# Substitutions in an antibody Fv against a Neptunomonas PqqD family protein

The binder covered two neighbouring features of its target, a PqqD family protein from Neptunomonas: the loop at the start of the chain and a helical face with both hydrophobic and charged side chains. All structures and binding effects here were model predictions, not experimental findings.

Target sequence: MKHYQTAIKLDDFLVAEFDYSVILHHVFSDKVLLVSSSVLSALQKLEQNVLYSVDQLTSLLNDSSDGQVDAVIKTMISEGLLK

Starting Fv: VH: EVQLVQSGAEVKKPGASVKVSCKASGYTITKHYMYWVRQAPGQGLEWIGEIIALIDETNFNEKFKSRATLTVDTSTSTAYLELSSLRSEDTAVYYCAREGKNVYWGQGTLVTVSS VL: DIQMTQSPSSLSASVGDRVTITCKASQNIYNFLAWFQQKPGKAPKGLIYSATSLQSGVPSRFSGSGSGTDFTLTISSLQPEDFATYYCQQIYDEEGTFGQGTKVEIK

Structure prediction before any mutation:
């Protein structure tokens, strides 16, 4: 079973929130990401240095109101927010 | 109530393939790991591989990697294990199991490989 | 790959006995360990997840302990229905390796 953890500390981002989207600016690499508000909300629920399986992530994030937990998880993996 | 119901027993000749089904009910099949385990007569449990359809991820025991295929049909809530190039040492009961806080197991499928 | 070694391979015990079964991992697996019970002719049944947490419907006489490389399953007072084979499984890496099993028999 593959386990994931946060790849980048949320505290290391400058965060700019808009109506439906969020800009994350990683202060050390200058990488800029455009993500949904649901992705930011998901990152805020994750603990640093904790390993999660995908089914643990779906359970933790299941209270997201938009019902797009699969898209959120896929985005976090593909954008390198989870390792 | 979570249930996993597997297909019936199979008898195969060496070199053939077998496809075992595992029909899931009581949960969303895509949101949990489904893994497959076999048990040869009188032997312990041997992990084969796993699939989670939510993110299209599969992982295999290196022993089976070249011969095993795992799939999920979400429209029928059914997982499949296909094992090719069968040999007599593949004779075993094959189980599906759903990972989670509670692990649920199928009833097992006997696959017999003999000439 | 991670190897899981159970001991003993078998044991004989009486109803009411306290039984302990150990499982050793070849490397640190943190708490990514599960315990299962299997009776002859039946599918395995989950007992413990995350090394120490009881699955739903599992009697409180079962307990798990340990972390890292050394893990223990304890049955505080063996019952007639507890005579079975017990397996540990690691789920730390991308392979869910089982231990070789421990058979608990009637003395």
């Amino acid at each position: 079973m593959k386990h994931y953890q946060t790849a980048i500390k949320l505290d290391d981002f400058l965060v700019a929130e808009f109506d439906y989207s969020v800009i994350l600016h990683h202060v050390f690499s200058d990488k800029v990401l455009l993500v949904s508000s649901s992705v930011l909300s998901a990152l805020q629920k994750l603990e640093q240095n904790v390993l999660y399986s995908v089914d643990q992530l779906t359970s933790l994030l299941n209270d997201s109101s938009d019902g797009q937990v699969d898209a959120v998880i896929k985005t976090m993996i593909s954008e390198g927010l989870l390792k | 109530e979570v249930q996993l119901v597997q297909s019936g027993a199979e008898v195969k000749k060496p070199g053939a393939s077998v496809k075992v089904s595992c029909k899931a009910s009581g949960y969303t099949i895509t949101k949990h790991y489904m893994y497959w385990v076999r048990q040869a007569p009188g032997q312990g449990l041997e992990w084969i591989g796993e699939i989670i359809a939510l993110i299209d991820e599969t992982n295999f025991n290196e022993k089976f990697k070249s011969r095993a295929t795992l799939t999920v049909d979400t429209s029928t809530s059914t997982a499949y294990l296909e094992l090719s190039s069968l040999r007599s040492e593949d004779t075993a009961v094959y189980y599906c199991a759903r990972e989670g806080k509670n692990v649920y197991w199928g009833q097992g499928t006997l696959v017999t490989v003999s000439s | 790959d991670i190897q899981m070694t159970q001991s003993p391979s078998s044991l004989s015990a009486s109803v009411g006995d306290r039984v302990t079964i150990t499982c050793k991992a070849s490397q640190n697996i943190y708490n990514f360990l599960a315990w299962f019970q299997q009776k002859p002719g039946k599918a395995p049944k989950g007992l413990i997840y995350s090394a120490t947490s009881l699955q739903s419907g599992v009697p409180s006489r079962f307990s798990g302990s340990g972390s890292g490389t050394d893990f223990t399953l304890t049955i505080s007072s063996l019952q007639p229905e507890d005579f079975a084979t017990y397996y540990c499984q690691q789920i730390y890496d991308e392979e869910g390796t089982f231990g070789q099993g421990t058979k608990v028999e009637i003395k």

H: and L: mark the binder's heavy and light chains, and unprefixed residues belong to the target. Numbering is sequential along each chain. Each round tested one substitution on the parent, the best design up to that point.

## Round 1: H:Tyr33 to Glu

Regarding the target, the H:Tyr33 to Glu variant was predicted to be a far better binder than the parent. In CDR-H1, the tyrosine had rested against Met1, Ser53 and Val54. Glutamate kept only the Met1 contact but added a hydrogen bond to the Lys2 backbone, while H:Glu57 gained a salt bridge with Lys2. A carboxylate apparently suited this loop's exposed backbone better than a bulky ring. This variant became the parent.

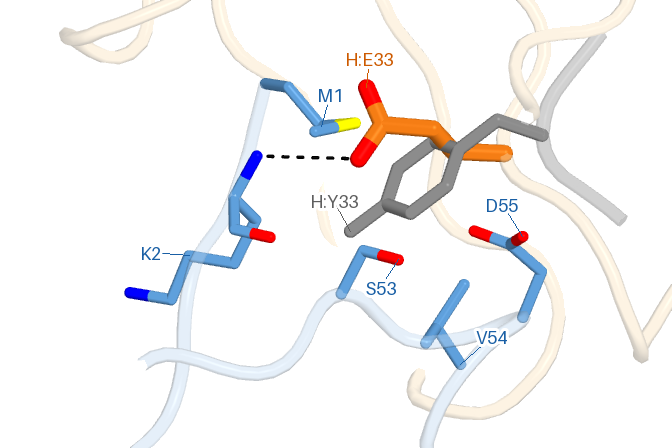
H:Tyr33 to Glu near Met1, Lys2, Ser53, Val54 and Asp55, with the old side chain gray, the new one orange and target residues blue. The close-ups each come from a single predicted structure, whose polar contacts are dashed; some don't hold up in repeat predictions, and the text doesn't count them.

## Round 2: L:Tyr92 to Thr

The L:Tyr92 to Thr mutant was expected to bind less avidly than the parent. Both residues only grazed Met1 and His3 from CDR-L3. Elsewhere, hydrogen bonds to the Met1 backbone appeared, but the H:Glu57 salt bridge and the contact between H:Ile52 and Val54 were lost. The short, branched threonine may have acted indirectly by shifting the loop. Tyrosine stayed.

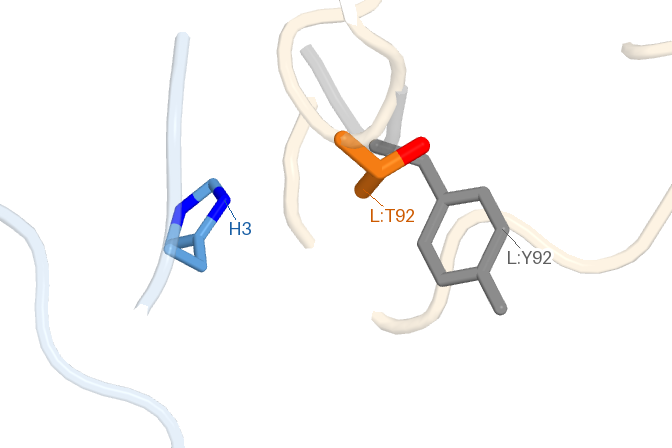
L:Tyr92 to Thr, shown with His3.

## Round 3: L:Glu94 to Ser

The binder was modified through L:Glu94 to Ser, and its predicted affinity held steady. This CDR-L3 glutamate had formed a salt bridge with Lys2, whereas serine hardly reached Met1 or Lys2. H:Glu57 settled against the lysine, perhaps making a second acidic partner unnecessary. The parent was kept.

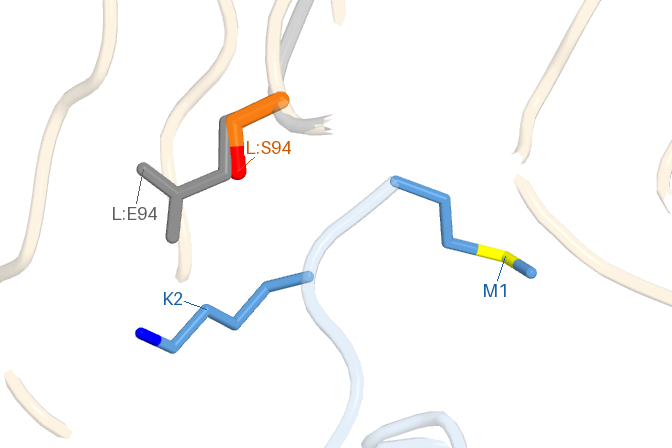
L:Glu94 to Ser, shown with Met1 and Lys2.

## Round 4: L:Ile91 to Pro

With L:Ile91 to Pro in place, modelled binding was about the same as for the parent. Proline lay against Met1 as isoleucine had, suggesting that either nonpolar side chain could serve in this part of CDR-L3. A new salt bridge between H:Lys31 and Asp70 brought no net benefit, and isoleucine was retained.

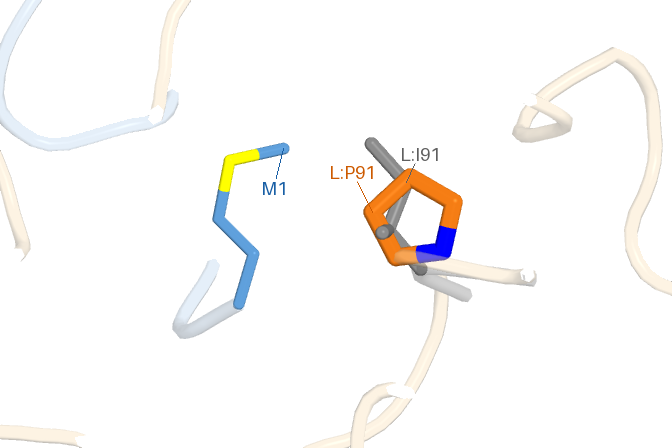
L:Ile91 to Pro, shown with Met1.

## Round 5: H:Leu54 to Ser

When it came to H:Leu54 to Ser, predicted binding got much worse. The CDR-H2 leucine had nestled among Val54, Asp70 and Ile73 on the helical face. The serine variant could not be placed reliably on the target, so its contacts were unknown. A small polar residue probably left this largely hydrophobic patch unfilled. Leucine stayed.

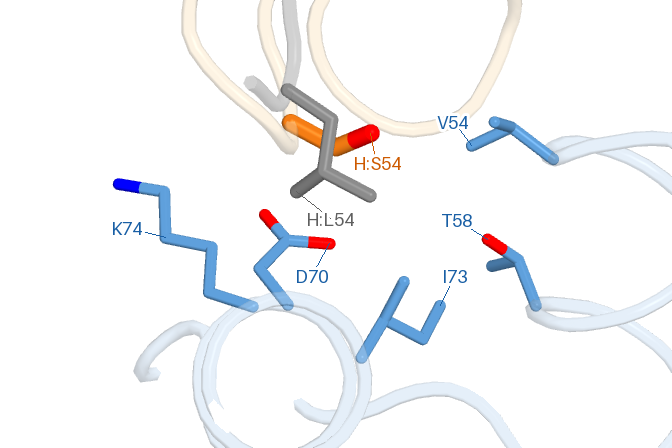
H:Leu54 to Ser, shown with Val54, Thr58, Asp70, Ile73 and Lys74.

## Round 6: H:Lys31 to Thr

H:Lys31 to Thr was annotated as affinity-neutral in the predictions. Both side chains leaned on Thr58 from CDR-H1, although neighbouring H:Thr30 lost a hydrogen bond to Asp70. The lysine's charge and length therefore seemed to contribute little. The parent was unchanged.

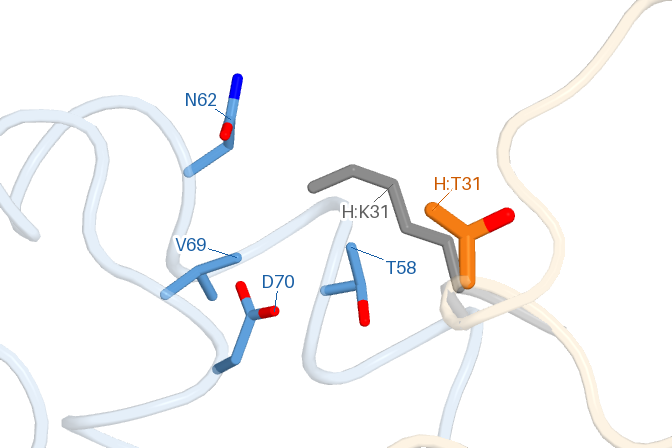
H:Lys31 to Thr, shown with Thr58, Asn62, Val69 and Asp70.

## Round 7: H:His32 to Gly

The H:His32 to Gly variant was modelled as a far worse binder of the target than the parent. Histidine had sat against Asp55, and with glycine no dependable bound arrangement emerged. Removing the ring may have both cost that contact and loosened CDR-H1. Histidine was kept.

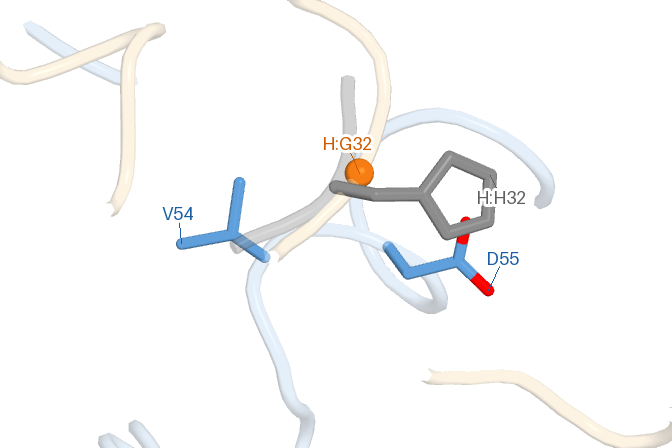
H:His32 to Gly, shown with Val54 and Asp55.

## Round 8: H:Lys31 to Tyr

The H:Lys31 to Tyr mutant was expected to bind more avidly than the parent. Where lysine had touched only Thr58, tyrosine covered Thr58 and Val69, and its backbone formed hydrogen bonds to Thr58 and the Asp55 backbone. The broad ring plausibly seated CDR-H1 more closely on the helices than lysine or threonine had. The substitution was carried forward alongside H:Glu33.

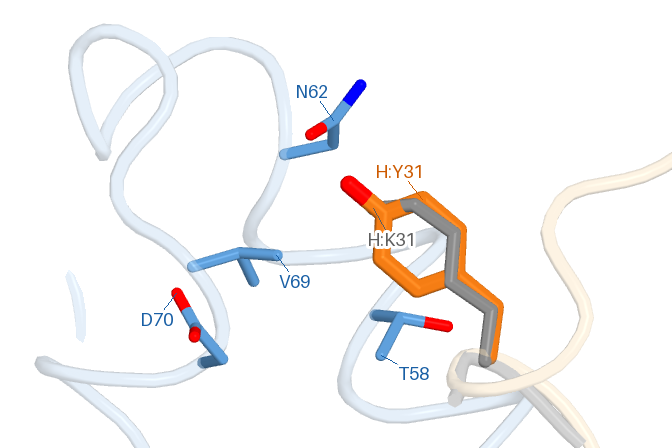
H:Lys31 to Tyr, shown with Thr58, Asn62, Val69 and Asp70.

## Round 9: L:Asp93 to Ile

L:Asp93 to Ile modified the binder without moving its predicted affinity appreciably. The CDR-L3 aspartate had shared a backbone hydrogen bond with Met1, which isoleucine merely brushed. Both salt bridges to Lys2 disappeared, while L:Glu94 and H:Glu50 picked up hydrogen bonds to the Met1 backbone, possibly compensating. Aspartate remained.

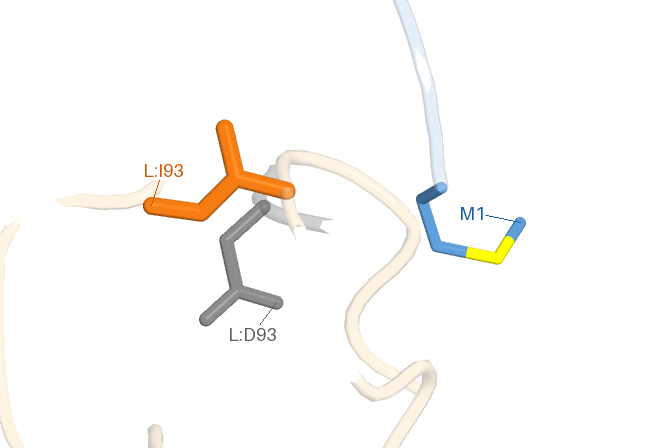
L:Asp93 to Ile, shown with Met1.

## Round 10: H:Ile55 to Met

With H:Ile55 to Met in place, computed binding was stronger than for the parent. In the parent, this CDR-H2 isoleucine had contacted only Tyr4. The longer, flexible methionine spanned Tyr4, Ile73 and Ile77, and H:Glu57 gained a hydrogen bond to Tyr4 and closer contact with Lys2. A better fit against this hydrophobic cluster may have helped, though reach alone need not have been the cause. This variant became the parent.

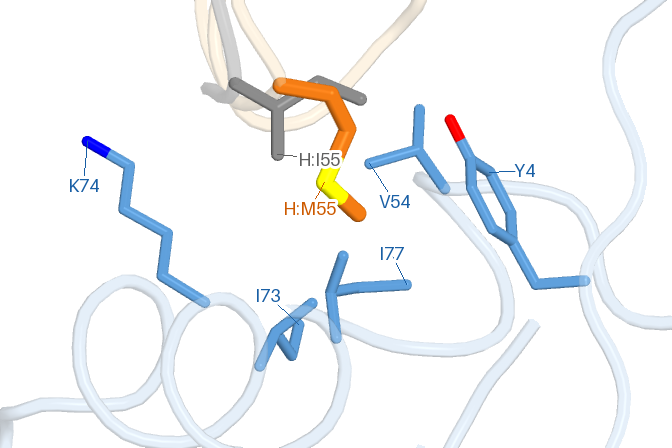
H:Ile55 to Met, shown with Tyr4, Val54, Ile73, Lys74 and Ile77.

## Round 11: L:Tyr92 to Lys

For L:Tyr92 to Lys, predicted binding stayed where it was. In this parent the tyrosine's backbone had formed a hydrogen bond with His3, while lysine only skimmed Met1 and His3. Neither that bond nor an aromatic ring appeared essential. The parent was retained.

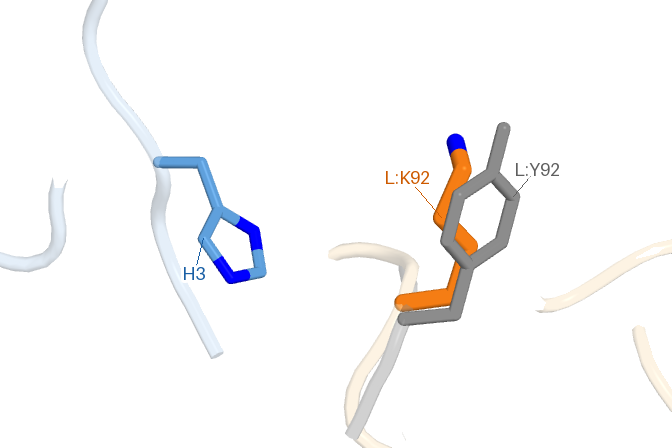
L:Tyr92 to Lys, shown with His3.

## Round 12: H:Ile52 to Ala

H:Ile52 to Ala was annotated as strongly affinity-reducing in the predictions. From CDR-H2, isoleucine had touched both Lys2 and Val54, linking the terminal loop to the helical face. Alanine scarcely reached Val54, and H:Glu57 and L:Glu94 no longer lay against Lys2. H:Met55 gained contact with Val54 but seemingly could not replace the missing bulk. Isoleucine stayed.

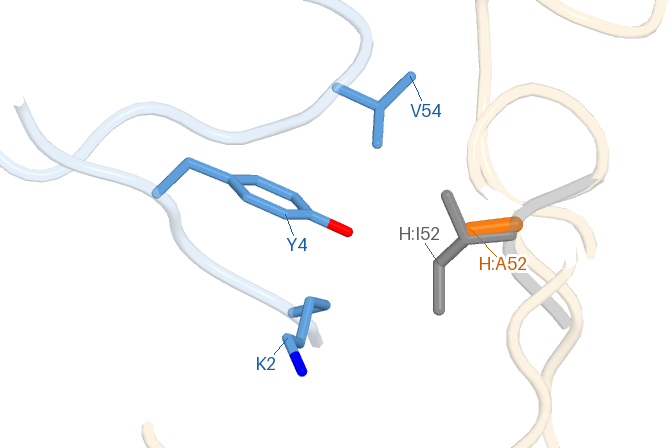
H:Ile52 to Ala, shown with Lys2, Tyr4 and Val54.

## Round 13: H:Tyr31 to Pro

Against the target, the H:Tyr31 to Pro variant was predicted to be a far worse binder than the parent. Tyrosine had covered Thr58 and Val69 and shared a backbone hydrogen bond with Asp55, whereas the proline variant gave no trustworthy complex. Since lysine and threonine had been tolerated, proline's rigid backbone and missing amide hydrogen seemed likelier causes than loss of the aromatic ring alone. Tyrosine was kept.

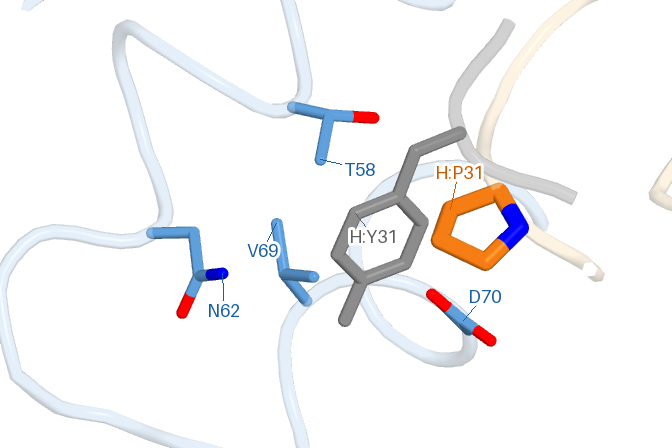
H:Tyr31 to Pro, shown with Thr58, Asn62, Val69 and Asp70.

## Round 14: L:Tyr92 to Phe

The L:Tyr92 to Phe mutant was expected to bind much as the parent did. The backbone hydrogen bond to His3 gave way to glancing contact with Met1 and His3. The position thus accepted two aromatics and lysine but disfavored threonine, perhaps reflecting loop shape more than target contact. The parent stood.

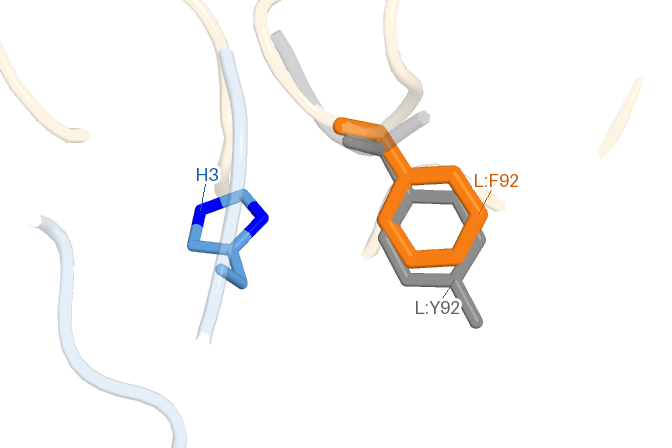
L:Tyr92 to Phe, shown with His3.

## Round 15: H:Glu33 to Leu

The binder was altered through H:Glu33 to Leu, and its predicted affinity fell. Leucine preserved the Met1 contact but could not form glutamate's hydrogen bond to the Lys2 backbone. New contacts, including a hydrogen bond from H:Tyr31 to Asp70, did not make up the difference. Together with round 1, this pointed to the carboxylate as the useful feature. Glutamate stayed.

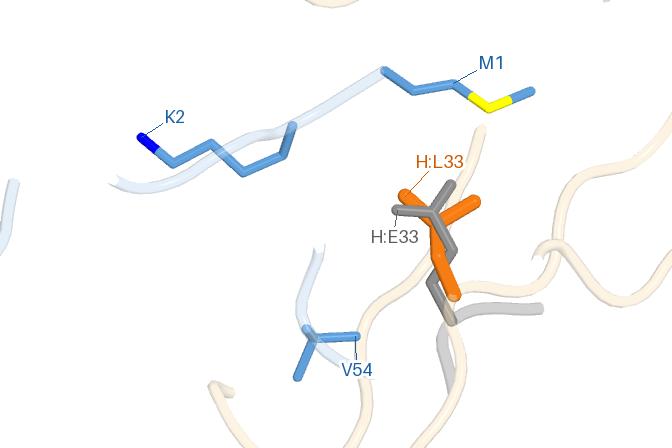
H:Glu33 to Leu, shown with Met1, Lys2 and Val54.

## Round 16: L:Asp93 to Tyr

With L:Asp93 to Tyr in place, modelled binding roughly matched the parent's. The backbone hydrogen bond with Met1 survived. L:Glu94 lost its salt bridge to Lys2, while H:Tyr35 and H:Trp47 gained contact with Met1. As in round 9, the side chain at this position seemed to matter little. The substitution was not adopted.

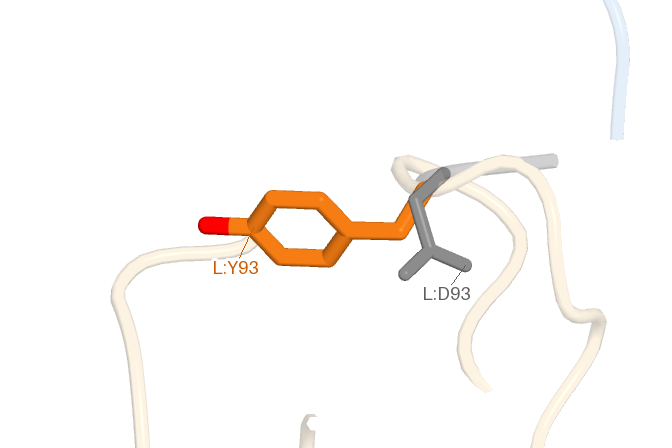
Close-up of L:Asp93 to Tyr, with no target residue near enough to be drawn.

## Round 17: H:Met55 to Val

When it came to H:Met55 to Val, predicted binding stayed about level. Valine gave up methionine's contact with Ile73 and only grazed Tyr4 and Ile77, and H:Glu57 lost its hydrogen bond to Tyr4. The contacts did not explain why valine matched methionine when isoleucine had not, which cautioned against crediting round 10 to side-chain length. Methionine was retained.

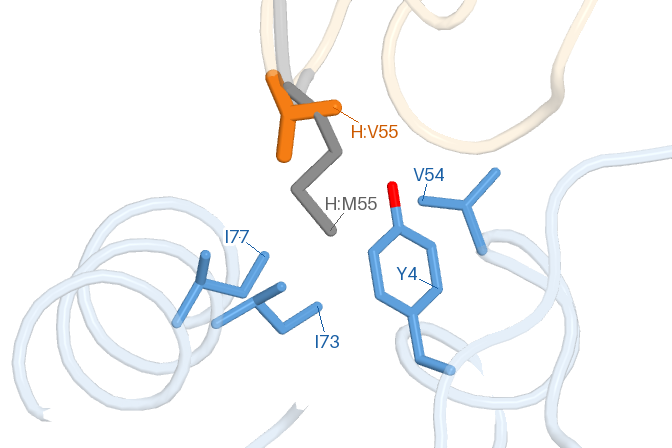
H:Met55 to Val, shown with Tyr4, Val54, Ile73 and Ile77.

## Round 18: H:Leu54 to Met

The predicted annotation for H:Leu54 to Met was affinity-neutral. Methionine kept leucine's contacts with Val54, Asp70 and Ile73, though not Lys74, and the H:Glu57 hydrogen bond to Tyr4 was lost. Set beside serine, this suggested a need for hydrophobic bulk rather than leucine's exact shape. Leucine stayed.

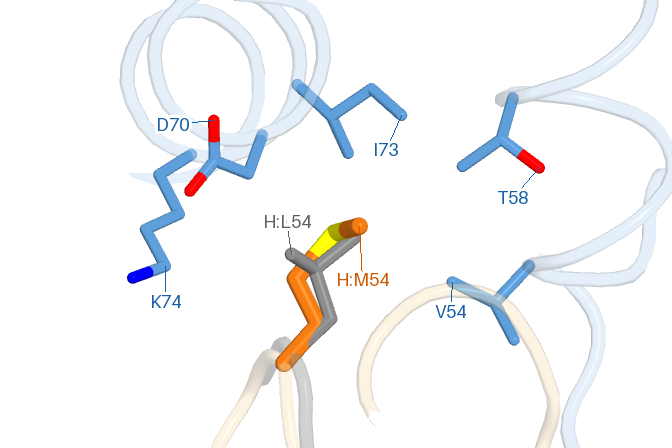
H:Leu54 to Met, shown with Val54, Thr58, Asp70, Ile73 and Lys74.

## The resulting design

The best design came from round 10 and combined H:Tyr33 to Glu, H:Lys31 to Tyr and H:Ile55 to Met. It was predicted to bind far better than the starting Fv, with moderate confidence in the modelled interface.

Final Fv: VH: EVQLVQSGAEVKKPGASVKVSCKASGYTITYHEMYWVRQAPGQGLEWIGEIIALMDETNFNEKFKSRATLTVDTSTSTAYLELSSLRSEDTAVYYCAREGKNVYWGQGTLVTVSS VL: DIQMTQSPSSLSASVGDRVTITCKASQNIYNFLAWFQQKPGKAPKGLIYSATSLQSGVPSRFSGSGSGTDFTLTISSLQPEDFATYYCQQIYDEEGTFGQGTKVEIK

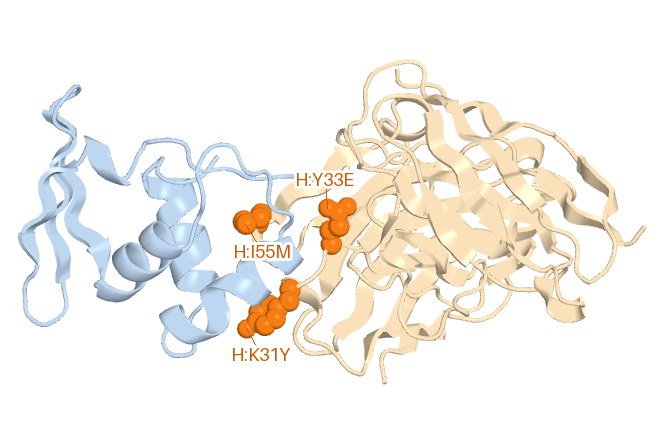
The final complex, with the target pale blue, the binder pale orange and side chains that differ from the start as orange spheres.

## What the predictions favored

The heavy chain appeared to carry the interface. At the target's terminal loop, the predictions favored glutamate at H:33, accepting a hydrogen bond from the Lys2 backbone, over tyrosine or leucine. On the helical face, they favored tyrosine at H:31 across Thr58 and Val69, histidine retained at H:32 against Asp55, and substantial hydrophobic side chains around Val54: isoleucine at H:52 and leucine or methionine at H:54. Near Tyr4 and Ile77, methionine at H:55 was preferred to isoleucine, with valine comparable to methionine.

CDR-L3 was more permissive, and its salt bridge to Lys2 appeared dispensable, although threonine at L:92 was disfavored. Above all, the predictions argued against proline at H:31 and against shrinking H:32, H:52 or H:54 to very small residues.